# Mutations at a modelled antibody interface with PqqD

The target is coenzyme PQQ synthesis protein D (PqqD) from Actinomycetes.

Target sequence: METFLRSELELAVTEYGAVLLDLRDGQYWQLSRTAARVVQALRDGRGRDGAVADLTSHFDVAVERARQDVDTLLDELRSAGLAVR

Starting antibody Fv, numbered sequentially along each chain: VH: EVQLQESGPSLVKPSQTLSLTCSVTGDSITSDIWSWIRKFPGNKLEYMGYIFLRGSTSYHPSLKSRISITRDTSKNQYYLQLNSVTTEDTATYYCASIIRLVWGAGTTVTVSS VL: DIVLTQSPATLSVTPGDSVSLSCRASQSVSSFLHWYQQKSHESPRLLIKYASTLESGIPSRFSGSGSGTDFTLSINSVETEDFGMYFCQQNYGGRVTFGGGTKLEIK

A model of the two together, with the target as the first chain:
């Protein structure tokens, strides 16, 4: 099962991470630099595995920690109504 | 160093439009989320709305029928318009950056006949 | 909206006491929780940003802790200049929201 971001989202990269704006209701969410990379991987269609790869390639981080961090963020996105499935 | 300064009238009559300007120095207005916040007599704070890095806006639901937030990137300013004011709109109005957590000094607006 | 609940509403202390103020969020705000001091007729003064980072120019007797939903502002050895209102604020997402405040007053 693959997680998808809703299509009505605007992502703006900042010096400290990113901001994700929900265009339907105008709410925003701040993203850490790590979270921003995960969101970008999902927007690019690279899915969970692409997000994990981005985290491990960006830092010397164990794959298991990267998977945990990605899964935690995916759960947060679902809870905020920003992701489906 | 980012600085914000509010300007506009200190007295507005009921039913008129309150118009305020926030002048931003020390960074581009496209680099943050810029908001209007007001403090009522009695010290209650209310987020009114914001303008996003790319110009989209979001407003507090209780104000959405009367509020407009706009910007002029060439002047590095953003603006509040609040239509149809009443005495309950009497407050100190602040502009503030949401990401950087920088506030202006505030400007007190009284709505009175 | 993310509700921030501050407790206690009022805290009466003698200068020199150490105190802790609580802010609880209705859902996780990660570390995007900030603490302000507000005195009469003044703009809010940022004390602690991102749960635990002391703002430049703020005395080291102020500290912050917590993440997720439970946050604490601590003042070690309260000074007379510290009396006033304290607010927590979140900018994690949705709309910016503020706590109801804690009044720190002299006993």
């Amino acid at each position: 099962m693959e997680t998808f971001l809703r299509s009505e989202l605007e992502l703006a990269v900042t010096e400290y991470g990113a901001v994700l704006l929900d265009l339907r209701d105008g709410q925003y969410w701040q993203l850490s630099r790590t979270a921003a990379r995960v969101v970008q991987a999902l927007r690019d269609g690279r899915g969970r595995d692409g997000a994990v790869a981005d985290l491990t390639s960006h830092f010397d981080v164990a794959v298991e920690r990267a998977r945990q961090d990605v899964d935690t963020l995916l759960d947060e996105l679902r809870s905020a109504g920003l992701a489906v499935r | 160093e980012v600085q914000l300064q509010e300007s506009g009238p200190s007295l507005v009559k009921p039913s008129q439009t309150l118009s305020l300007t926030c002048s931003v120095t020390g960074d581009s207005i496209t680099s943050d989320i810029w908001s209007w916040i007001r403090k009522f007599p009695g010290n209650k704070l209310e987020y009114m709305g914001y303008i996003f890095l790319r110009g989209s806006t979001s407003y507090h639901p209780s104000l959405k029928s009367r509020i407009s937030i706009t910007r002029d990137t060439s002047k590095n300013q953003y603006y509040l318009q609040l239509n149809s004011v009443t005495t309950e709109d009497t407050a100190t109005y602040y502009c503030a950056s949401i990401i950087r957590l920088v506030w202006g000094a505030g400007t007190t607006v009284t709505v009175s006949s | 909206d993310i509700v921030l609940t501050q407790s206690p509403a009022t805290l009466s202390v003698t200068p020199g006491d150490s105190v802790s103020l609580s802010c609880r969020a209705s859902q996780s705000v990660s570390s995007f929780l900030h603490w302000y001091q507000q005195k009469s007729h003044e703009s809010p003064r940022l004390l602690i940003k991102y749960a635990s980072t002391l703002e430049s120019g703020i005395p080291s007797r102020f500290s912050g802790s917590g993440s997720g939903t439970d946050f604490t502002l601590s003042i070690n050895s309260v000074e007379t200049e510290d009396f006033g209102m304290y607010f927590c604020q979140q900018n994690y997402g949705g709309r910016v929201t503020f706590g109801g405040g804690t009044k720190l007053e002299i006993k």

All structures and effects described here are computed predictions rather than measurements, and real binding may differ.

## The VH CDR2 and VL CDR3 loops

Round 1 applies VH S58->I / VL G94->S to the starting design and gives a predicted loss. At the start, VH S58 hydrogen bonds to the backbone of target G26, and VL G94 pairs its backbone with that of target Y28. Isoleucine cannot form a side-chain hydrogen bond, and serine allows fewer backbone shapes than glycine. Either could matter, but the variant cannot be placed reliably on the target. The starting design remains the current lead.

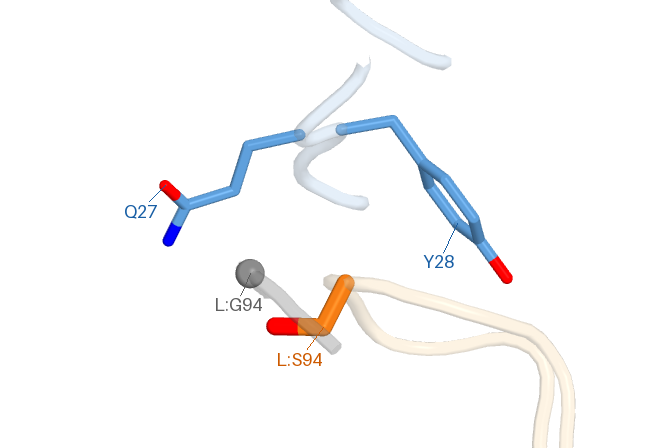
VL G94->S is shown beside target Q27 and Y28, with the old residue in gray, the new one in orange and the target residues in blue. Dashes in these pictures mark polar contacts in a single prediction; the text counts only contacts that most of the models share.

With VL Y92->V / VL G93->T in round 2, the modelled interface improves. VL V92 gives up the tyrosine's contact with target W29 but keeps the backbone hydrogen bond to target Q30. VL T93 now rests against W29, which the glycine only grazed, and forms a backbone hydrogen bond with target Y28. Elsewhere, VH I99, VL F32 and VL K49 gain contacts with target T14, L31 and Y16, respectively, suggesting a closer overall fit. Both mutations are carried forward.

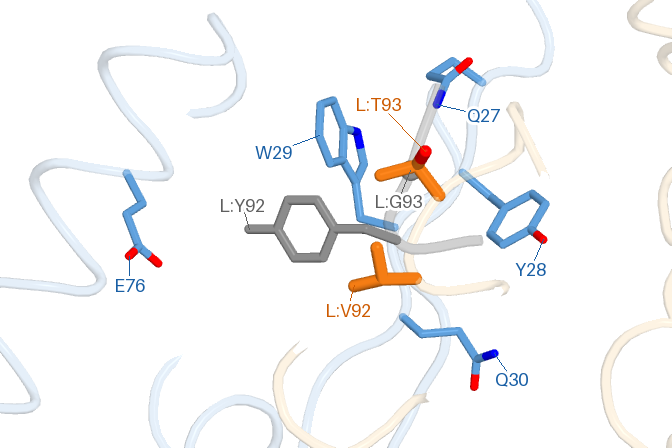
VL Y92->V / VL G93->T is shown with target Q27, Y28, W29, Q30 and E76.

Round 3, VH T57->A / VH S58->N, is predicted to strengthen binding. VH A57 loses a marginal contact with target D25, while VH N58 brushes target D25, G26 and Q27, where serine reached only G26. VH F52 gains contact with target G26, VH R54 meets target L23 and VL N91 makes a backbone hydrogen bond to target Y28, although VL K49 loses its packing against target Y16. The faint local contacts do little to explain the gain. The pair joins the current lead.

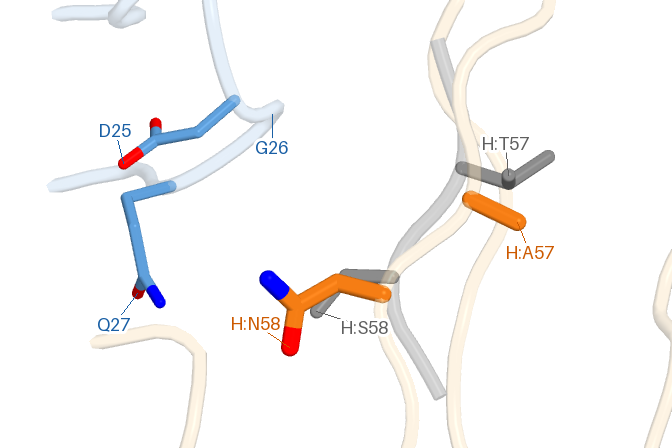
VH T57->A / VH S58->N is shown near target D25, G26 and Q27.

## The surface around target Y28 and Q30

In round 4, VL F32->L / VL G94->D produces a large predicted loss. In the current lead, VL F32 lies across target Q30, L31 and S32, and VL G94 sits lightly against target Y28. The mutations remove a broad aromatic face and bring a charge beside the target strand. No dependable binding arrangement emerges to show which matters more, and both are dropped.

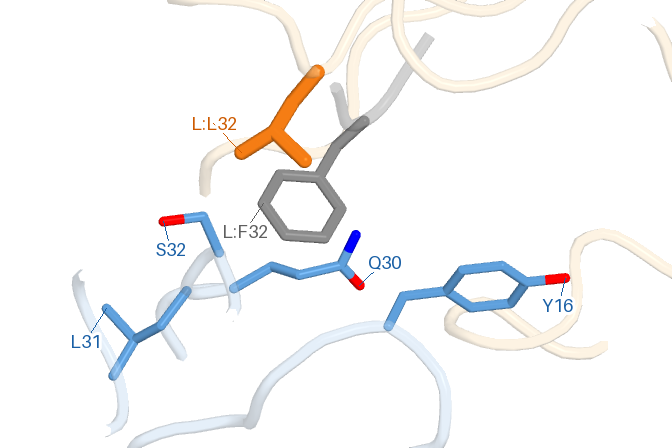
VL F32->L is shown with target Y16, Q30, L31 and S32.

Round 5 tests VL F32->Y alone, and the modelled interface deteriorates sharply. The tyrosine still contacts target Q30, but hydrogen bonds to the backbone of target L31 and S32 replace the packing against those residues. These bonds may not repay the cost of fitting in the hydroxyl and stripping it of water. Phenylalanine stays.

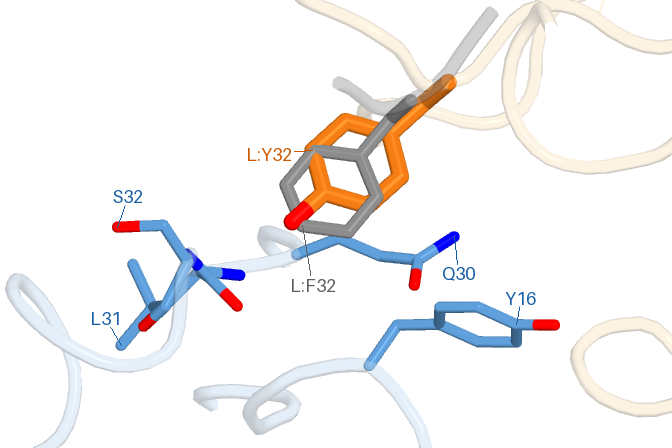
VL F32->Y is shown beside target Y16, Q30, L31 and S32.

The round 6 variant, VH I99->G / VL N91->Y, is predicted to bind far worse. In the current lead, VH I99 contacts target T14, V19 and Q30, while VL N91 makes backbone hydrogen bonds to target Y28 and Q30 and also bonds to Q30 through its side chain. Glycine removes the nonpolar bulk, and tyrosine probably cannot reproduce the small amide's geometry. The variant's placement is uncertain, and it is set aside.

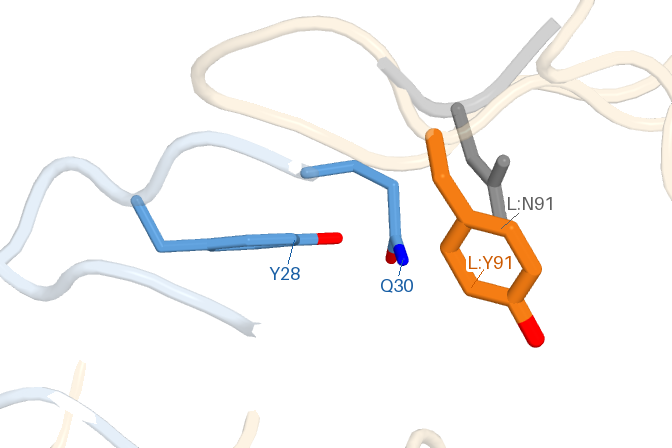
VL N91->Y is shown with target Y28 and Q30.

Round 7 introduces VH I98->W / VL K49->W and is predicted to weaken binding greatly. VH I98 rests against target Y28, and the framework residue VL K49 just reaches target Y16. One or both tryptophans may be too large for these sites, although there is no trustworthy model of the complex to confirm this. Neither is kept.

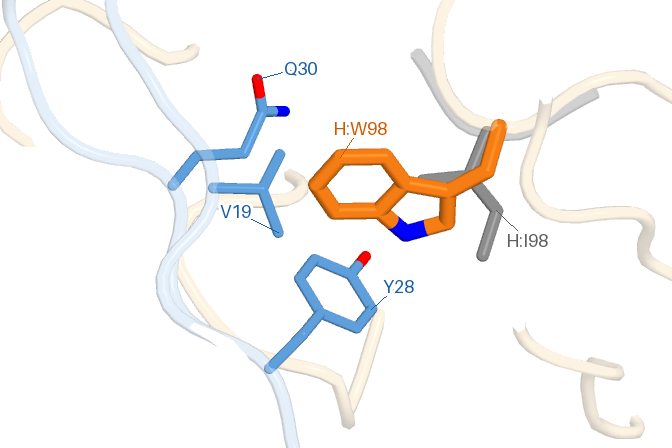
VH I98->W is shown with target V19, Y28 and Q30, with the variant superimposed on the earlier design's pose.

VL F32->R, in round 8, brings a large predicted loss. The arginine contacts target Q30 and hydrogen bonds to its backbone, but does not cover target L31 and S32. The antibody shifts, with VH F52 trading target G26 for E10 and V19, VH R54 leaving target L23 and VH I99 leaving target T14. Taken with the leucine and tyrosine variants, this suggests that the site prefers a flat, wholly nonpolar ring. The current lead stands.

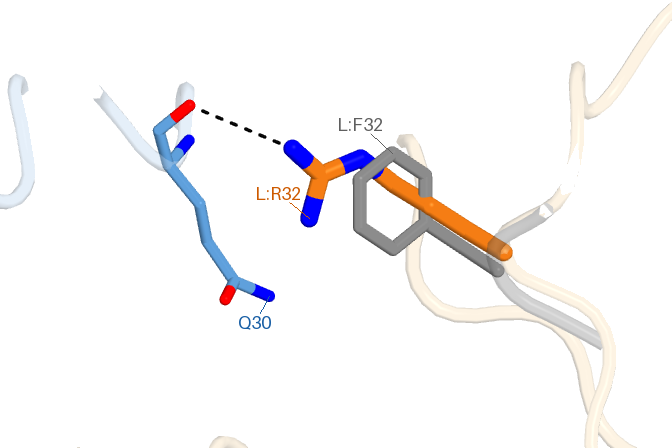
VL F32->R is shown beside target Q30, with the old binder superimposed on the new pose.

## The VH loops facing target V19 to Y28

Round 9 makes the single mutation VH S56->L, for a predicted gain. Serine has no stable contact with the target, whereas leucine reaches target L23 and G26, plausibly burying nonpolar surface that was left exposed. VH F52 moves from target G26 to V19, VH L53 meets target E10, and VL K49 hydrogen bonds to target Y16. The leucine is adopted.

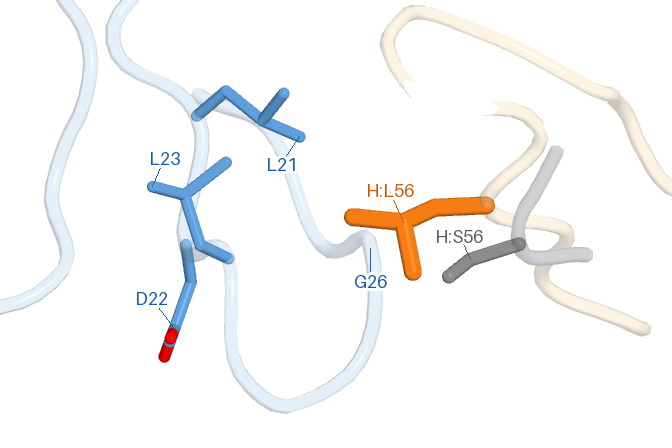
VH S56->L is shown with target L21, D22, L23 and G26.

In round 10, VH I98->V / VH I99->L leaves predicted binding essentially unchanged. VH V98 preserves the contact with target Y28, while VH L99 holds target V19 but loses T14 and Q30. VH F52 and L53 also shed contacts. These modest nonpolar exchanges appear to be tolerated despite the lost packing, but the variant does not replace the current lead.

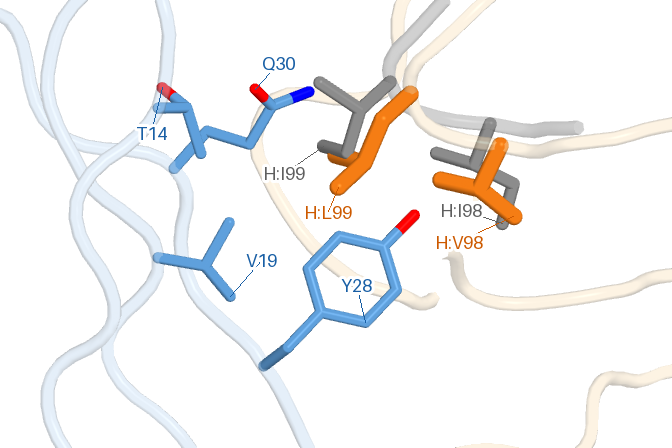
VH I98->V / VH I99->L is shown with target T14, V19, Y28 and Q30.

Round 11 combines VH L53->P / VH I98->V, and the variant is predicted to bind better. Proline gives up the leucine's contacts with target E10 and L21, and valine only skims target Y28. VH F52 gains contact with Y28 and VH N58 with target G26, while VH I33 and VL N91 lose their hold on Y28 and VH I99 leaves target Q30. These exchanges do not readily explain the gain. Proline may favor a useful loop shape, but it is not tested alone. Both mutations enter the current lead.

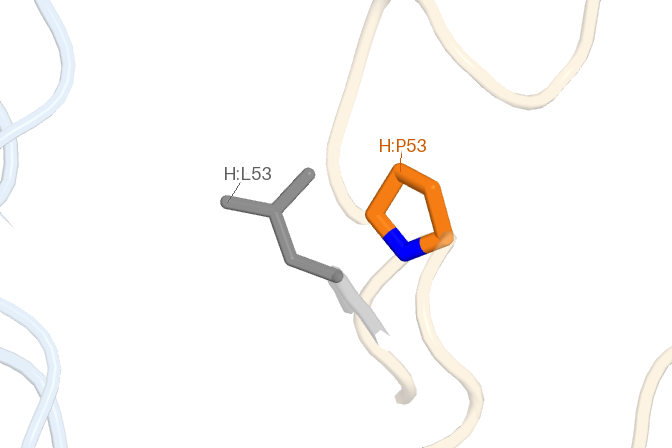
VH L53->P is shown with the old binder superimposed on the new pose and no target residue close enough to draw.

After VH L56->V / VH N58->L in round 12, the modelled interface deteriorates markedly. VH L56 by now spans target L21, L23, D25 and G26, whereas the shorter valine scarcely reaches G26. VH L58 still contacts G26 but lacks the asparagine's hydrogen bond to the backbone of target D25. Lost reach and lost polarity may both contribute, and the pair is discarded.

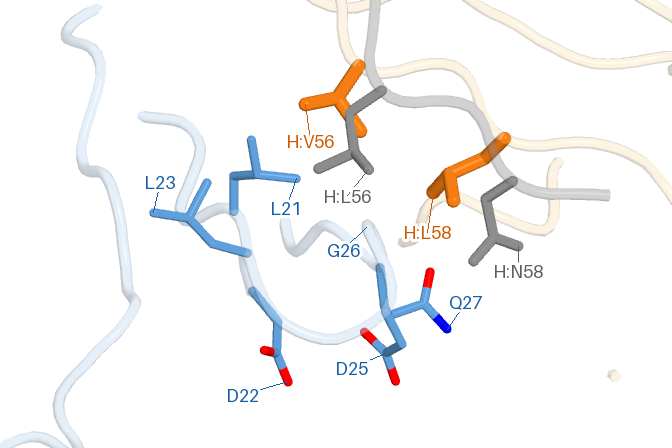
VH L56->V / VH N58->L is shown with target L21, D22, L23, D25, G26 and Q27.

## The target turn and strand from L23 to Q30

Round 13, VL G94->M, is predicted to weaken binding substantially. Methionine lies against target Q27 and Y28, but the glycine's backbone pairing with Y28 disappears. Although VL T93 gains a backbone hydrogen bond to Y28, VH I33 and F52 lose target V19 and VH R54 loses target L23. Together with the serine and aspartate variants, this suggests that a side chain here disturbs the loop's fit along the strand. Glycine is retained.

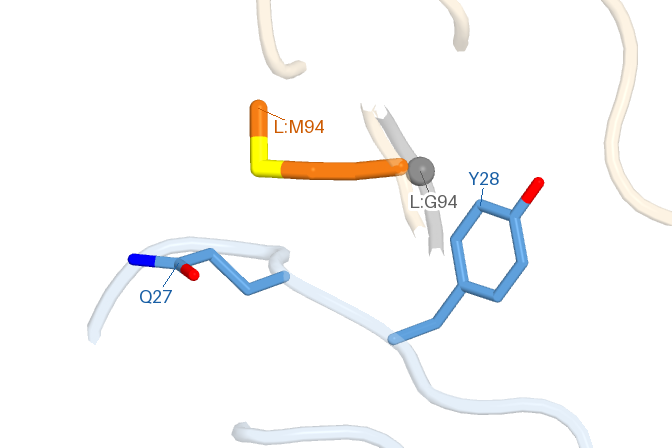
VL G94->M is shown beside target Q27 and Y28.

VH L56->F / VL T93->V gives a predicted loss in round 14. VH F56 contacts only target L23 within the patch that leucine covers, and VH R54 loses its own contact with L23. VL V93 meets target W29 as threonine does, but lacks the hydroxyl. The narrower coverage at VH 56 is a possible cause, though the mutations' effects cannot be separated. Neither is carried forward.

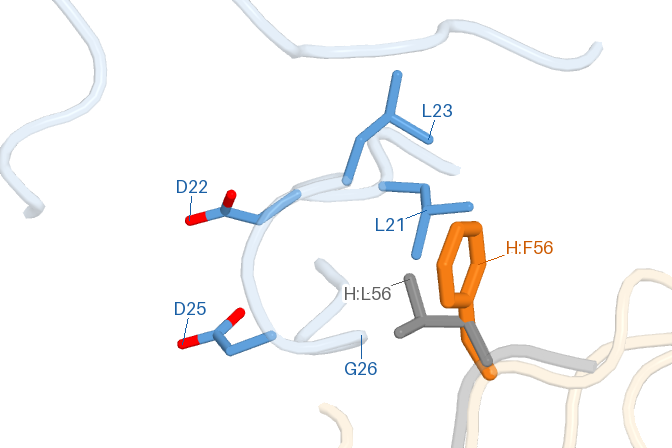
VH L56->F is shown with target L21, D22, L23, D25 and G26.

In round 15, the VH Y50->V / VL V92->D variant is predicted to bind much worse. VH Y50 hydrogen bonds to the backbone of target G26 and lies against G26 and Y28, a role for which valine has neither the length nor the hydroxyl. Aspartate adds a charge where VL V92 pairs with the backbone of target Q30. The variant has no reliable modelled position, so these explanations are tentative, and it is rejected.

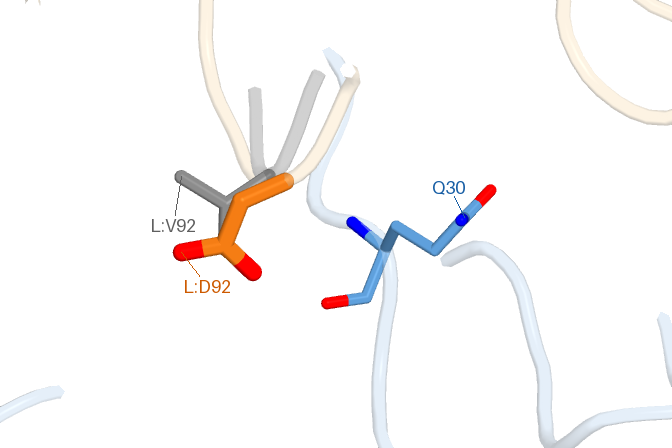
VL V92->D is shown beside target Q30.

Round 16 tests VH L56->Y, with no appreciable change in predicted binding. Tyrosine keeps the contacts with target L21 and L23 but not D25 and G26, and VH R54 again loses L23. Covering both target leucines may be what matters most here, since serine, valine and phenylalanine do not achieve it. The current lead keeps VH L56.

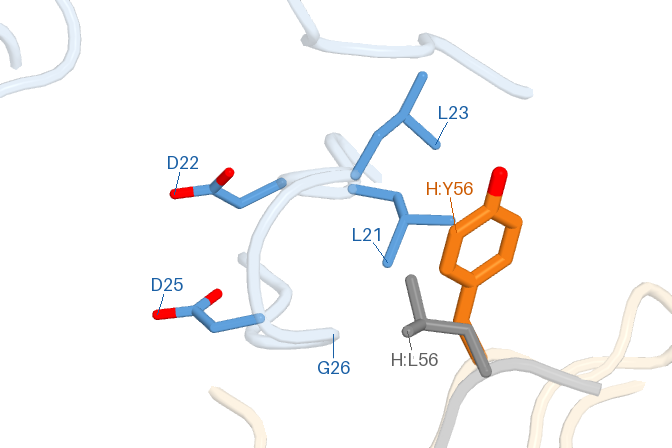
VH L56->Y is shown with target L21, D22, L23, D25 and G26.

With VH Y50->N / VL N91->Y in round 17, the predicted loss is large. Asparagine is probably too short to replace the VH Y50 ring against target G26 and Y28, and tyrosine removes the VL N91 amide that hydrogen bonds to target Q30. As in the earlier pairs that alter either position, no convincing complex is modelled, and neither mutation can be singled out. The current lead is unchanged.

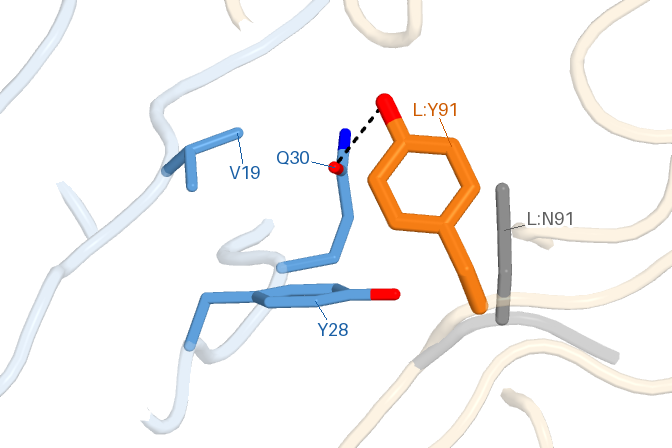
VL N91->Y is shown with target V19, Y28 and Q30.

## The interface as a whole

The best design is the round 11 variant, which is predicted to bind far better than the start. It carries VH L53->P / VH S56->L / VH T57->A / VH S58->N / VH I98->V / VL Y92->V / VL G93->T.

Final sequence: VH: EVQLQESGPSLVKPSQTLSLTCSVTGDSITSDIWSWIRKFPGNKLEYMGYIFPRGLANYHPSLKSRISITRDTSKNQYYLQLNSVTTEDTATYYCASVIRLVWGAGTTVTVSS VL: DIVLTQSPATLSVTPGDSVSLSCRASQSVSSFLHWYQQKSHESPRLLIKYASTLESGIPSRFSGSGSGTDFTLSINSVETEDFGMYFCQQNVTGRVTFGGGTKLEIK

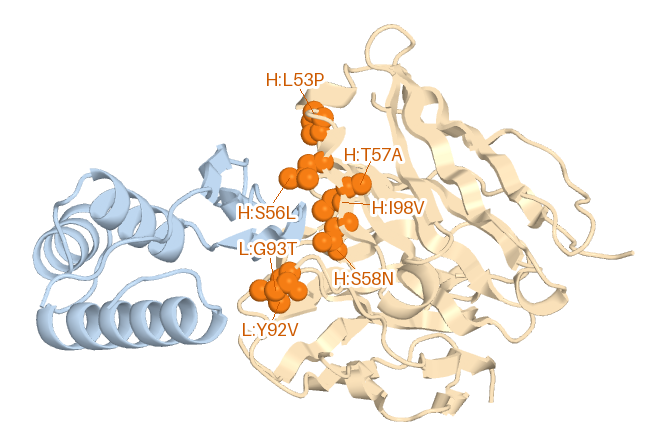
The whole final complex is shown with the target in pale blue, the binder in pale orange and the side chains that differ from the start as orange spheres.

The predictions favor a binder that pairs its backbone with the target strand from Y28 to Q30. VL V92 and G94 supply this pairing, while the small amide of VL N91 hydrogen bonds to target Q30 and the compact VL T93 rests on target W29. Beside them, phenylalanine at VL 32 covers target Q30 to S32, and VL K49 and Y50 meet target Y16.

On the VH side, the predictions favor nonpolar cover for target V19, L21 and L23, provided by VH I33, F52 and a leucine or tyrosine at VH 56. VH Y50 and N58 hydrogen bond to the backbone of the target turn at G26 and D25, and VH R54 forms a salt bridge with target E10. Medium-sized aliphatic residues suit VH 98 and 99, and proline is accommodated at VH 53.

The clearest changes to avoid are a polar or charged replacement for VL F32 and a side chain at VL 94. Paired mutations also argue, less directly, against shrinking VH Y50 or L56, making VH 58 nonpolar, enlarging VL N91, or placing tryptophan at VH 98 and VL 49. In these models, an added hydrogen bond or contact offers little when it displaces the existing packing or backbone pairing.